# Swapping side chains on a minibinder for a YprB ribonuclease H-like protein

The starting design was an 87-residue helical minibinder that rested its second and third helices against a YprB ribonuclease H-like domain-containing protein from Pseudomonadota, possibly a single domain of it. All structures and outcomes here were computed, not measured, with each swap judged by its predicted effect on the interface.

Target sequence: MSEKILVVDVGESIIGIQPVKFGRYIPYYGDKRVRALERLEDAGEVVTYNGNEYDIRELNKLSIRLRNTDFIMRGIHTDMRELCWPNIWGSNLRDTYKRYCSIKTEFPDTYEGSNRSDVFRTLHLWRYWKKHKEFRW

Starting binder: SERARRRRNARRFRELLEEGLQQLDRDLERVRGPRARRRRIRARLERILDELDEFVERHGVDQDVYEAAMARMGDYKEEKFREADAA

Predicted complex (target, then binder):
């Protein structure tokens, strides 16, 4: 089991992955998404925003389609939306990020840029939670 | 101007990163063995990241500047791990 912690955002045609510590955002398209599935399965922790209701299911569908087998994580899944909910009703990622994080996000308004920005937002929510162990007002 | 302030913050942020990596280069001269070197690299990169995050909270930086720093530290780690494993 890898000790890596990976943030992921799953779109219709893309899987974007960013390590939480030191590393690059990498978008995966087409058949390269098999490599994304392998990275996520081997990670010690996978971080999403709303992944319990979306990303994990979509990863499994993709795994069955591309590999003929289920997507099975060796590590844990952390859904940042669930960690934020004790304090507010289900906010979208952008609004939650604005409440707790201060780095300005200015990616191009493109399909990949939107995915990259959402991965970045999720990463910084994870950092906020690790530092503070709660989501404050 | 605000553009000038953002450029100064980006420059200082990059300087903090590179100063940290230079000090780590010097520290590694005294560390022997691949396991000990990998541990020192990870630990120091985490401290550098903490310092950069404190800078961001105080001054702010643009997302692309922050992401470049994360990539730079990742590249540094991979290079130094290869060097440690080859020795």
């Amino acid at each position: 089991m890898s000790e890596k912690i990976l943030v992921v955002d799953v779109g219709e045609s893309i899987i974007g992955i960013q390590p939480v510590k030191f590393g690059r955002y990498i978008p995966y398209y087409g058949d390269k998404r098999v490599r994304a599935l392998e990275r996520l399965e081997d990670a010690g922790e996978v971080v999403t925003y709303n992944g319990n209701e979306y990303d994990i299911r979509e990863l499994n569908k993709l795994s069955i389609r591309l590999r003929n087998t289920d997507f099975i994580m060796r590590g844990i899944h952390t859904d940042m939306r669930e960690l934020c909910w004790p304090n507010i009703w289900g906010s979208n990622l952008r609004d939650t990020y604005k409440r707790y994080c201060s780095i300005k996000t200015e990616f191009p308004d493109t399909y990949e840029g939107s995915n990259r920005s959402d991965v970045f937002r999720t990463l910084h929510l994870w950092r906020y939670w690790k530092k503070h162990k709660e989501f404050r007002w | 101007s605000e553009r000038a302030r953002r450029r100064r913050n980006a420059r200082r942020f990059r300087e903090l990163l590179e100063e940290g990596l230079q000090q780590l280069d010097r520290d590694l001269e005294r560390v022997r063995g691949p396991r000990a070197r990998r541990r020192r690299i990870r630990a120091r990169l985490e401290r550098i990241l903490d310092e950069l995050d404190e800078f961001v909270e105080r001054h702010g930086v643009d997302q692309d500047v922050y992401e470049a720093a994360m990539a730079r530290m990742g590249d540094y780690k991979e290079e130094k791990f290869r060097e440690a494993d080859a020795a």

Binder L45, E46, L49 and M73 surrounded F22 on a target loop, while binder Q63, Y66 and E67 lay against F120 on a target helix. Binder E46, D53, E57, E67 and D75 formed salt bridges with target K21, R127, K131, R116 and R24, respectively. Each variant was built on the current lead, the best design up to that point, and compared with it.

## D62P

D62P was predicted to be harmful. Binder D62, in the loop before helix 3, only grazed target I103 and K104, yet the variant could not be placed with confidence. Proline may have restricted the loop's backbone.

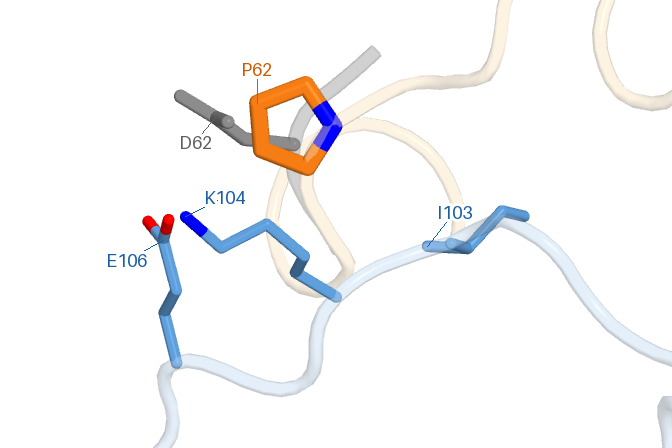
D62P near target I103, K104 and E106, with the old side chain gray, the new one orange and target residues blue. The close-ups each come from a single predicted structure, whose polar contacts are dashed; the text follows the consensus of the predictions, so the two can differ.

## Q63Y

Q63Y underperformed in silico. The glutamine, on helix 3, had nestled against target T105, F107 and F120, whereas tyrosine gave no reliable model of the complex. Its rigid ring may have fitted this space poorly.

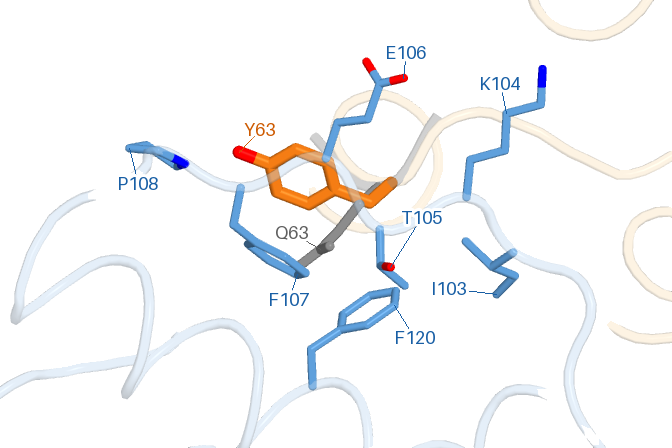
Q63Y beside target residues I103 to P108 and F120.

## E57D

Computed binding went up with E57D, which became the current lead. The shorter acid on helix 2 kept the salt bridge to target K131. Elsewhere, binder Q63 gained a hydrogen bond to the backbone of target E106, although binder R6 and D64 came near the like charges of target K104 and E106. A small reseating of the binder may explain the gain.

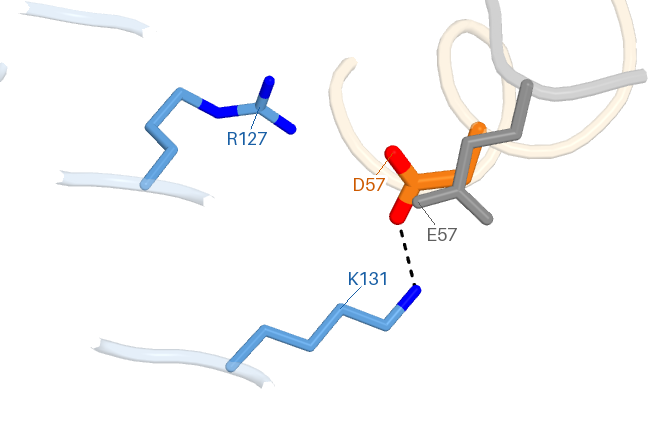
E57D with target R127 and K131.

## R6K/E67D

R6K/E67D brought a large predicted loss, leaving the binder's position uncertain. Binder R6, on helix 1, had been near target K104, and E67 had lain against F120 while pairing with R116. Aspartate may have been too short for that role, but neither swap was tried alone.

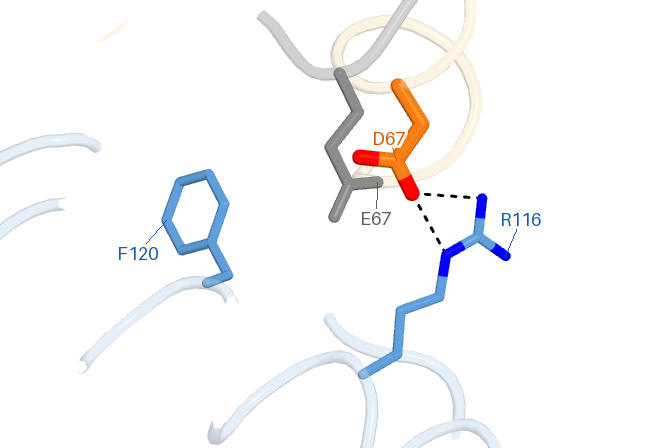
E67D with target R116 and F120.

## A71H/M73K

A71H/M73K was predicted to weaken binding greatly. On helix 3, histidine still touched target R24, as alanine had. Lysine traded methionine's contact with target F22 for a hydrogen bond to the K21 backbone, and binder M70 lost its hold on F22 and G23. A charge may be unwelcome beside the F22 ring, though histidine could share the blame.

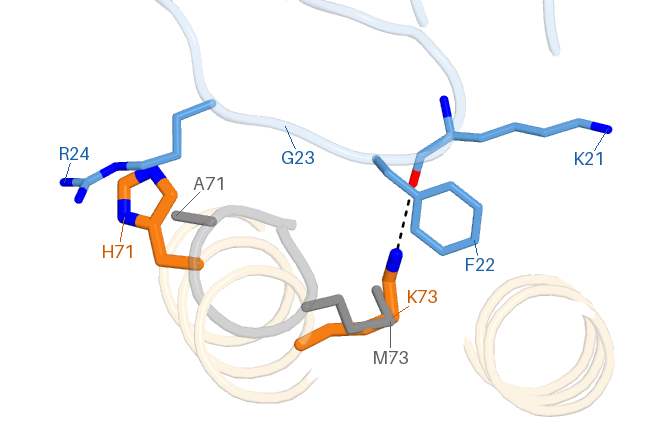
A71H/M73K along target K21, F22, G23 and R24.

## M73Q

With M73Q, computed binding fell sharply. Methionine had leaned on target F22, and glutamine yielded no trustworthy placement. The two are similar in length, so the loss suggests that the ring needs a nonpolar neighbor.

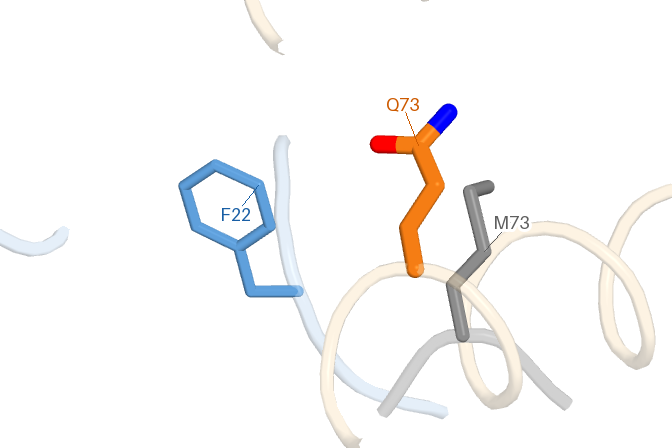
M73Q next to target F22.

## D62T

D62T outperformed the current lead in silico and replaced it. Like aspartate, threonine only brushed target I103 and K104, while binder E67 stopped packing against target R116. These contacts do not explain the improvement.

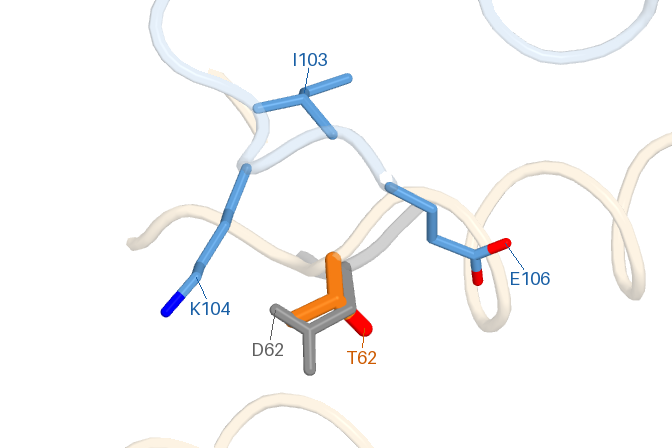
D62T near target I103, K104 and E106.

## Q63M/K77M

Q63M/K77M was predicted to be very harmful. In the current lead, the binder's Q63 side chain hydrogen-bonded to target S117 and the E106 backbone. Methionine filled much the same space but made neither bond. Farther along helix 3, M77 touched target F22 as lysine had, so suspicion fell on position 63.

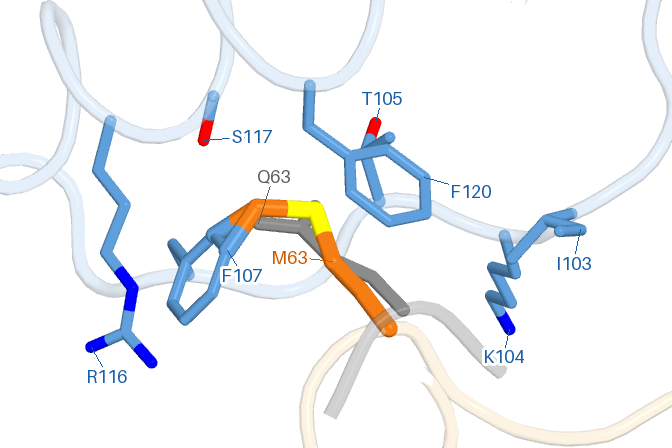
Q63M among target I103, K104, T105, F107, R116, S117 and F120.

## Q63G

Q63G also gave a large predicted loss. Glycine kept the backbone hydrogen bond to target K104 but gave up all of glutamine's packing and side-chain bonds, and binder E67 slipped off target F120. Glycine's flexibility may also have loosened the helix.

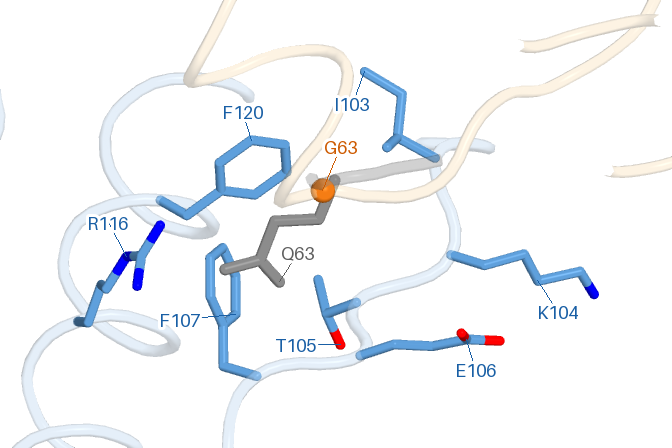
Q63G facing target residues I103 to F107, R116 and F120.

## Q63M

On its own, Q63M underperformed badly in silico. Methionine packed against target T105, F107, S117 and F120, but the hydrogen bonds to K104, E106 and S117 disappeared. This swap was thus enough for a large loss without K77M. Together with the tyrosine and glycine results, it suggests that the site needs glutamine's polar tip as well as its size.

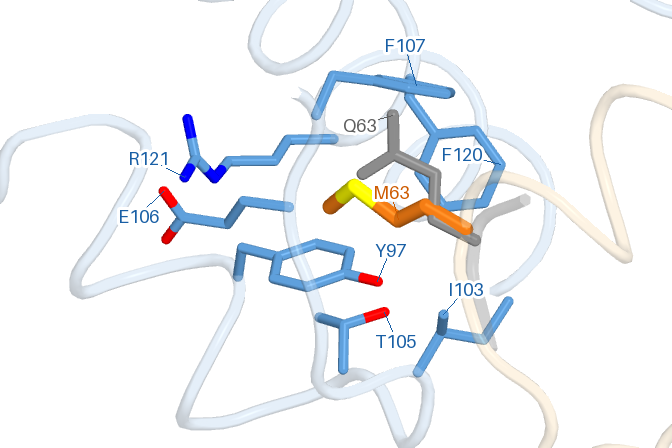
Q63M surrounded by target Y97, I103, T105, E106, F107, F120 and R121.

## A71L

Computed binding dropped steeply with A71L. Alanine had sat against target R24, and the leucine variant had no dependable binding position. The helix may pass too close to the target loop for a larger side chain, which would also fit the earlier variant containing histidine.

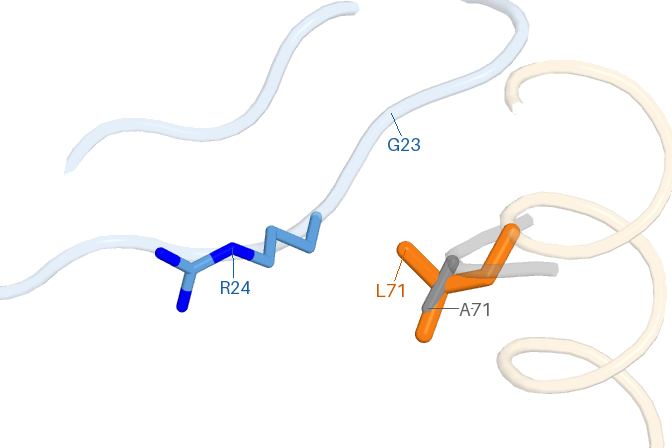
A71L beside target G23 and R24.

## K77I

K77I was predicted to weaken binding severely. Lysine had rested on target F22, and with isoleucine the modelled complex became uncertain. A side chain that branches near the backbone may be a poor substitute for lysine's long, flexible stem.

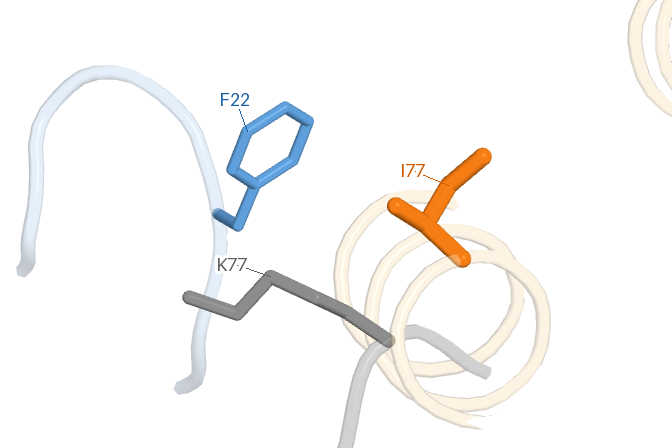
K77I near target F22.

## T62D/M70Q

T62D/M70Q produced a predicted gain and became the current lead. The restored aspartate again had little contact with the target. On helix 3, M70 had packed against target K21 and F22. Glutamine instead hydrogen-bonded to the backbone of P19, V20 and K21, while keeping the main-chain bond to G23. Binder L49 gained contact with F22 as K77 lost it.

This variant differed from the earlier E57D lead only by M70Q and ranked above it, which credits the glutamine. Its amide, able to donate and accept hydrogen bonds, probably suited the loop's exposed backbone.

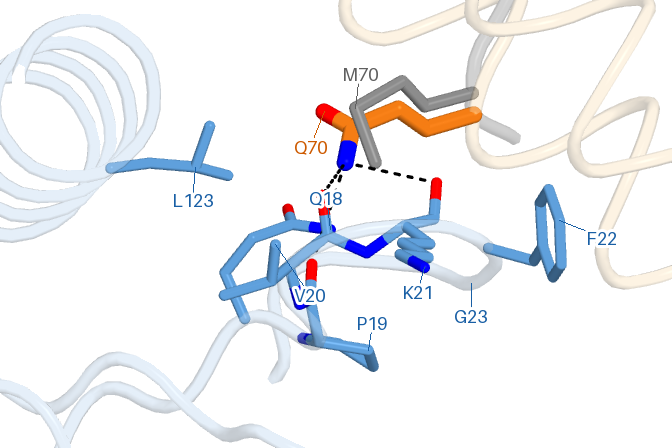
M70Q against target residues Q18 to G23 and L123.

## D53E/M73W

D53E/M73W fell far below the current lead in silico, with no convincing placement. Binder D53, on helix 2, had formed a salt bridge with target R127, and M73 had touched F22. Both swaps added size and could have crowded the interface, but their effects were not separated.

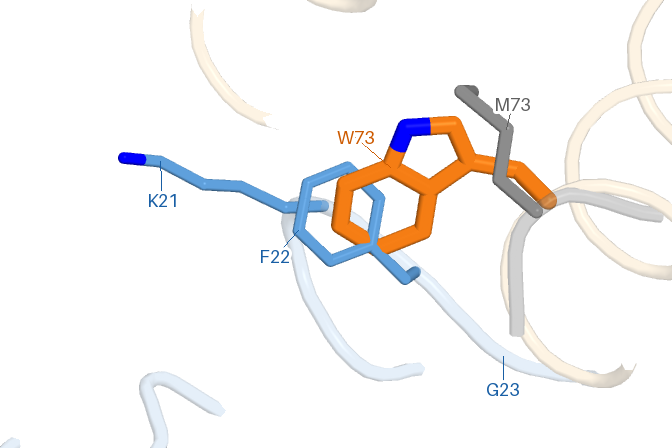
M73W, laid onto the earlier design's pose, with target K21, F22 and G23.

## E67I

E67I was predicted to be harmful. Isoleucine kept glutamate's contact with target F120 and added F107, but it could not form the salt bridge to R116. Binder D57 also lost a bridge to target R127, and Q63 its backbone bond to K104. The added nonpolar contact apparently did not make up for these polar ones.

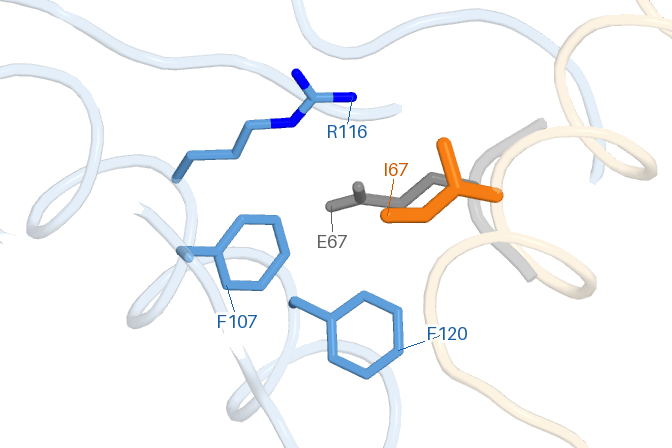
E67I with target F107, R116 and F120.

## V61Y

Computed binding went far down with V61Y. The valine, in the loop before helix 3, had made only glancing contact with target I103, yet the variant could not be positioned reliably. The lost contact hardly explains this, though a large ring might have disturbed the loop.

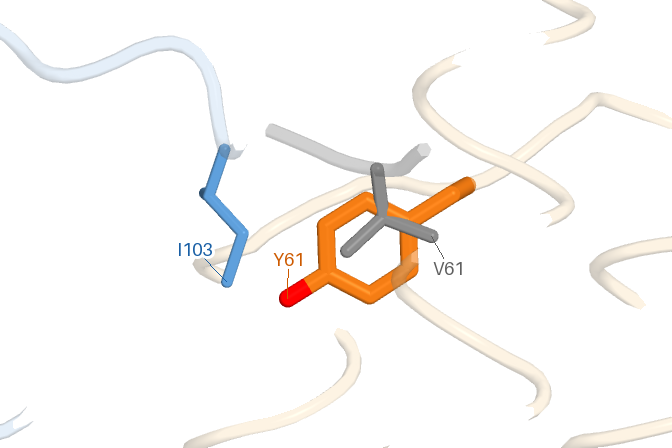
V61Y, laid onto the earlier design's pose, near target I103.

## M73Y

M73Y led to a large predicted loss and an uncertain complex. An aromatic ring could in principle stack on target F22, but methionine had now outperformed polar, charged and aromatic replacements, some of them in paired swaps. The site seems to favor a slim, flexible, nonpolar side chain.

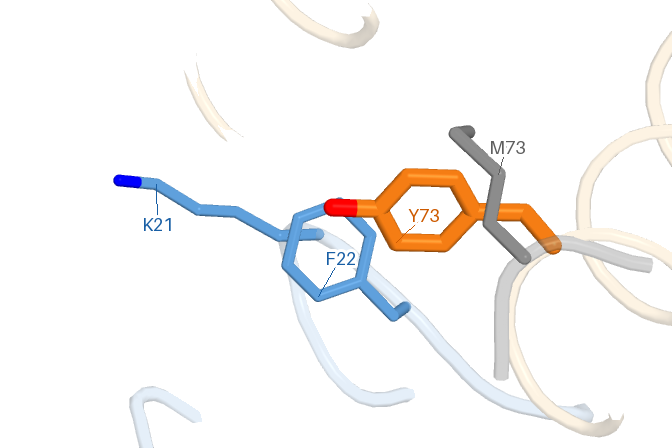
M73Y, laid onto the earlier design's pose, with target K21 and F22.

## Y66H

Y66H was predicted to be harmless, but gave no clear gain and was not kept. Histidine, on helix 3, preserved tyrosine's packing against target F120 and H124 and also reached I103, while binder D57 lost its bridge to R127. Either flat ring appeared to serve.

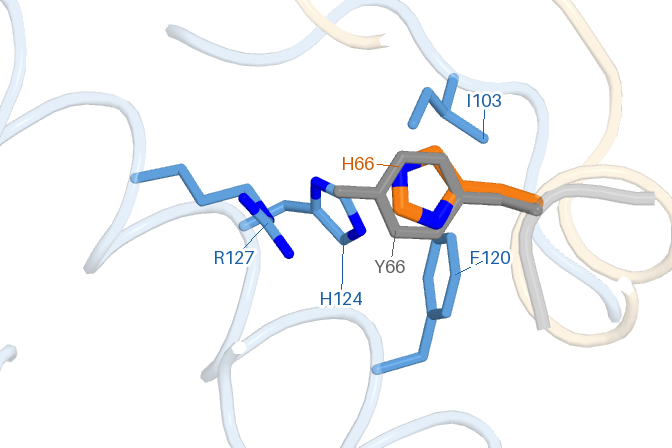
Y66H with target I103, F120, H124 and R127.

## What this target wants from a binder

The best design was the T62D/M70Q variant. With position 62 back at aspartate, it differed from the start only by E57D/M70Q. Its predicted binding was far better than the starting design's, and its interface was modelled with confidence.

Final binder: SERARRRRNARRFRELLEEGLQQLDRDLERVRGPRARRRRIRARLERILDELDEFVDRHGVDQDVYEAAQARMGDYKEEKFREADAA

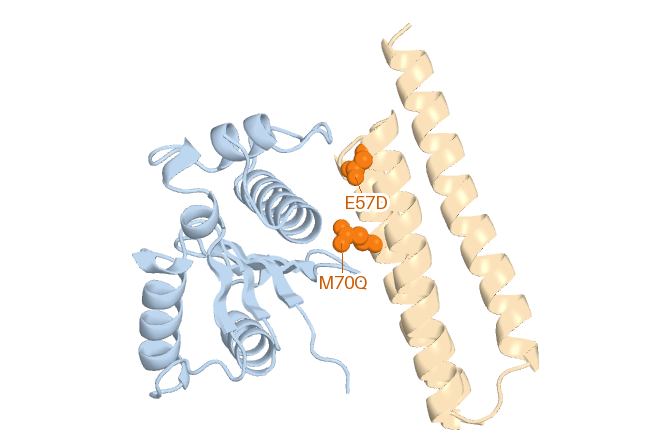
The final complex, with the target pale blue, the binder pale orange and side chains that differ from the start as orange spheres.

The predictions favor glutamine at binder positions 63 and 70. Q63 bonded to target S117 and the E106 backbone, and Q70 to the backbone from P19 to K21. Target F22 was best served by nonpolar neighbors, with binder M73 joining the untested L45 and L49. Against target F120 and H124, position 66 accepted tyrosine or histidine.

The models also favor acids facing the target's basic residues, particularly binder D57 near R127 and K131 and E67 at R116. Binder E46, D53 and D75 completed this pattern. They favor keeping A71 small and retaining K77 over isoleucine. They argue against polar or aromatic replacements at 73, against trading the polar contacts of 63 or 67 for nonpolar packing, and against tyrosine at 61 or proline at 62, even though that loop scarcely met the target.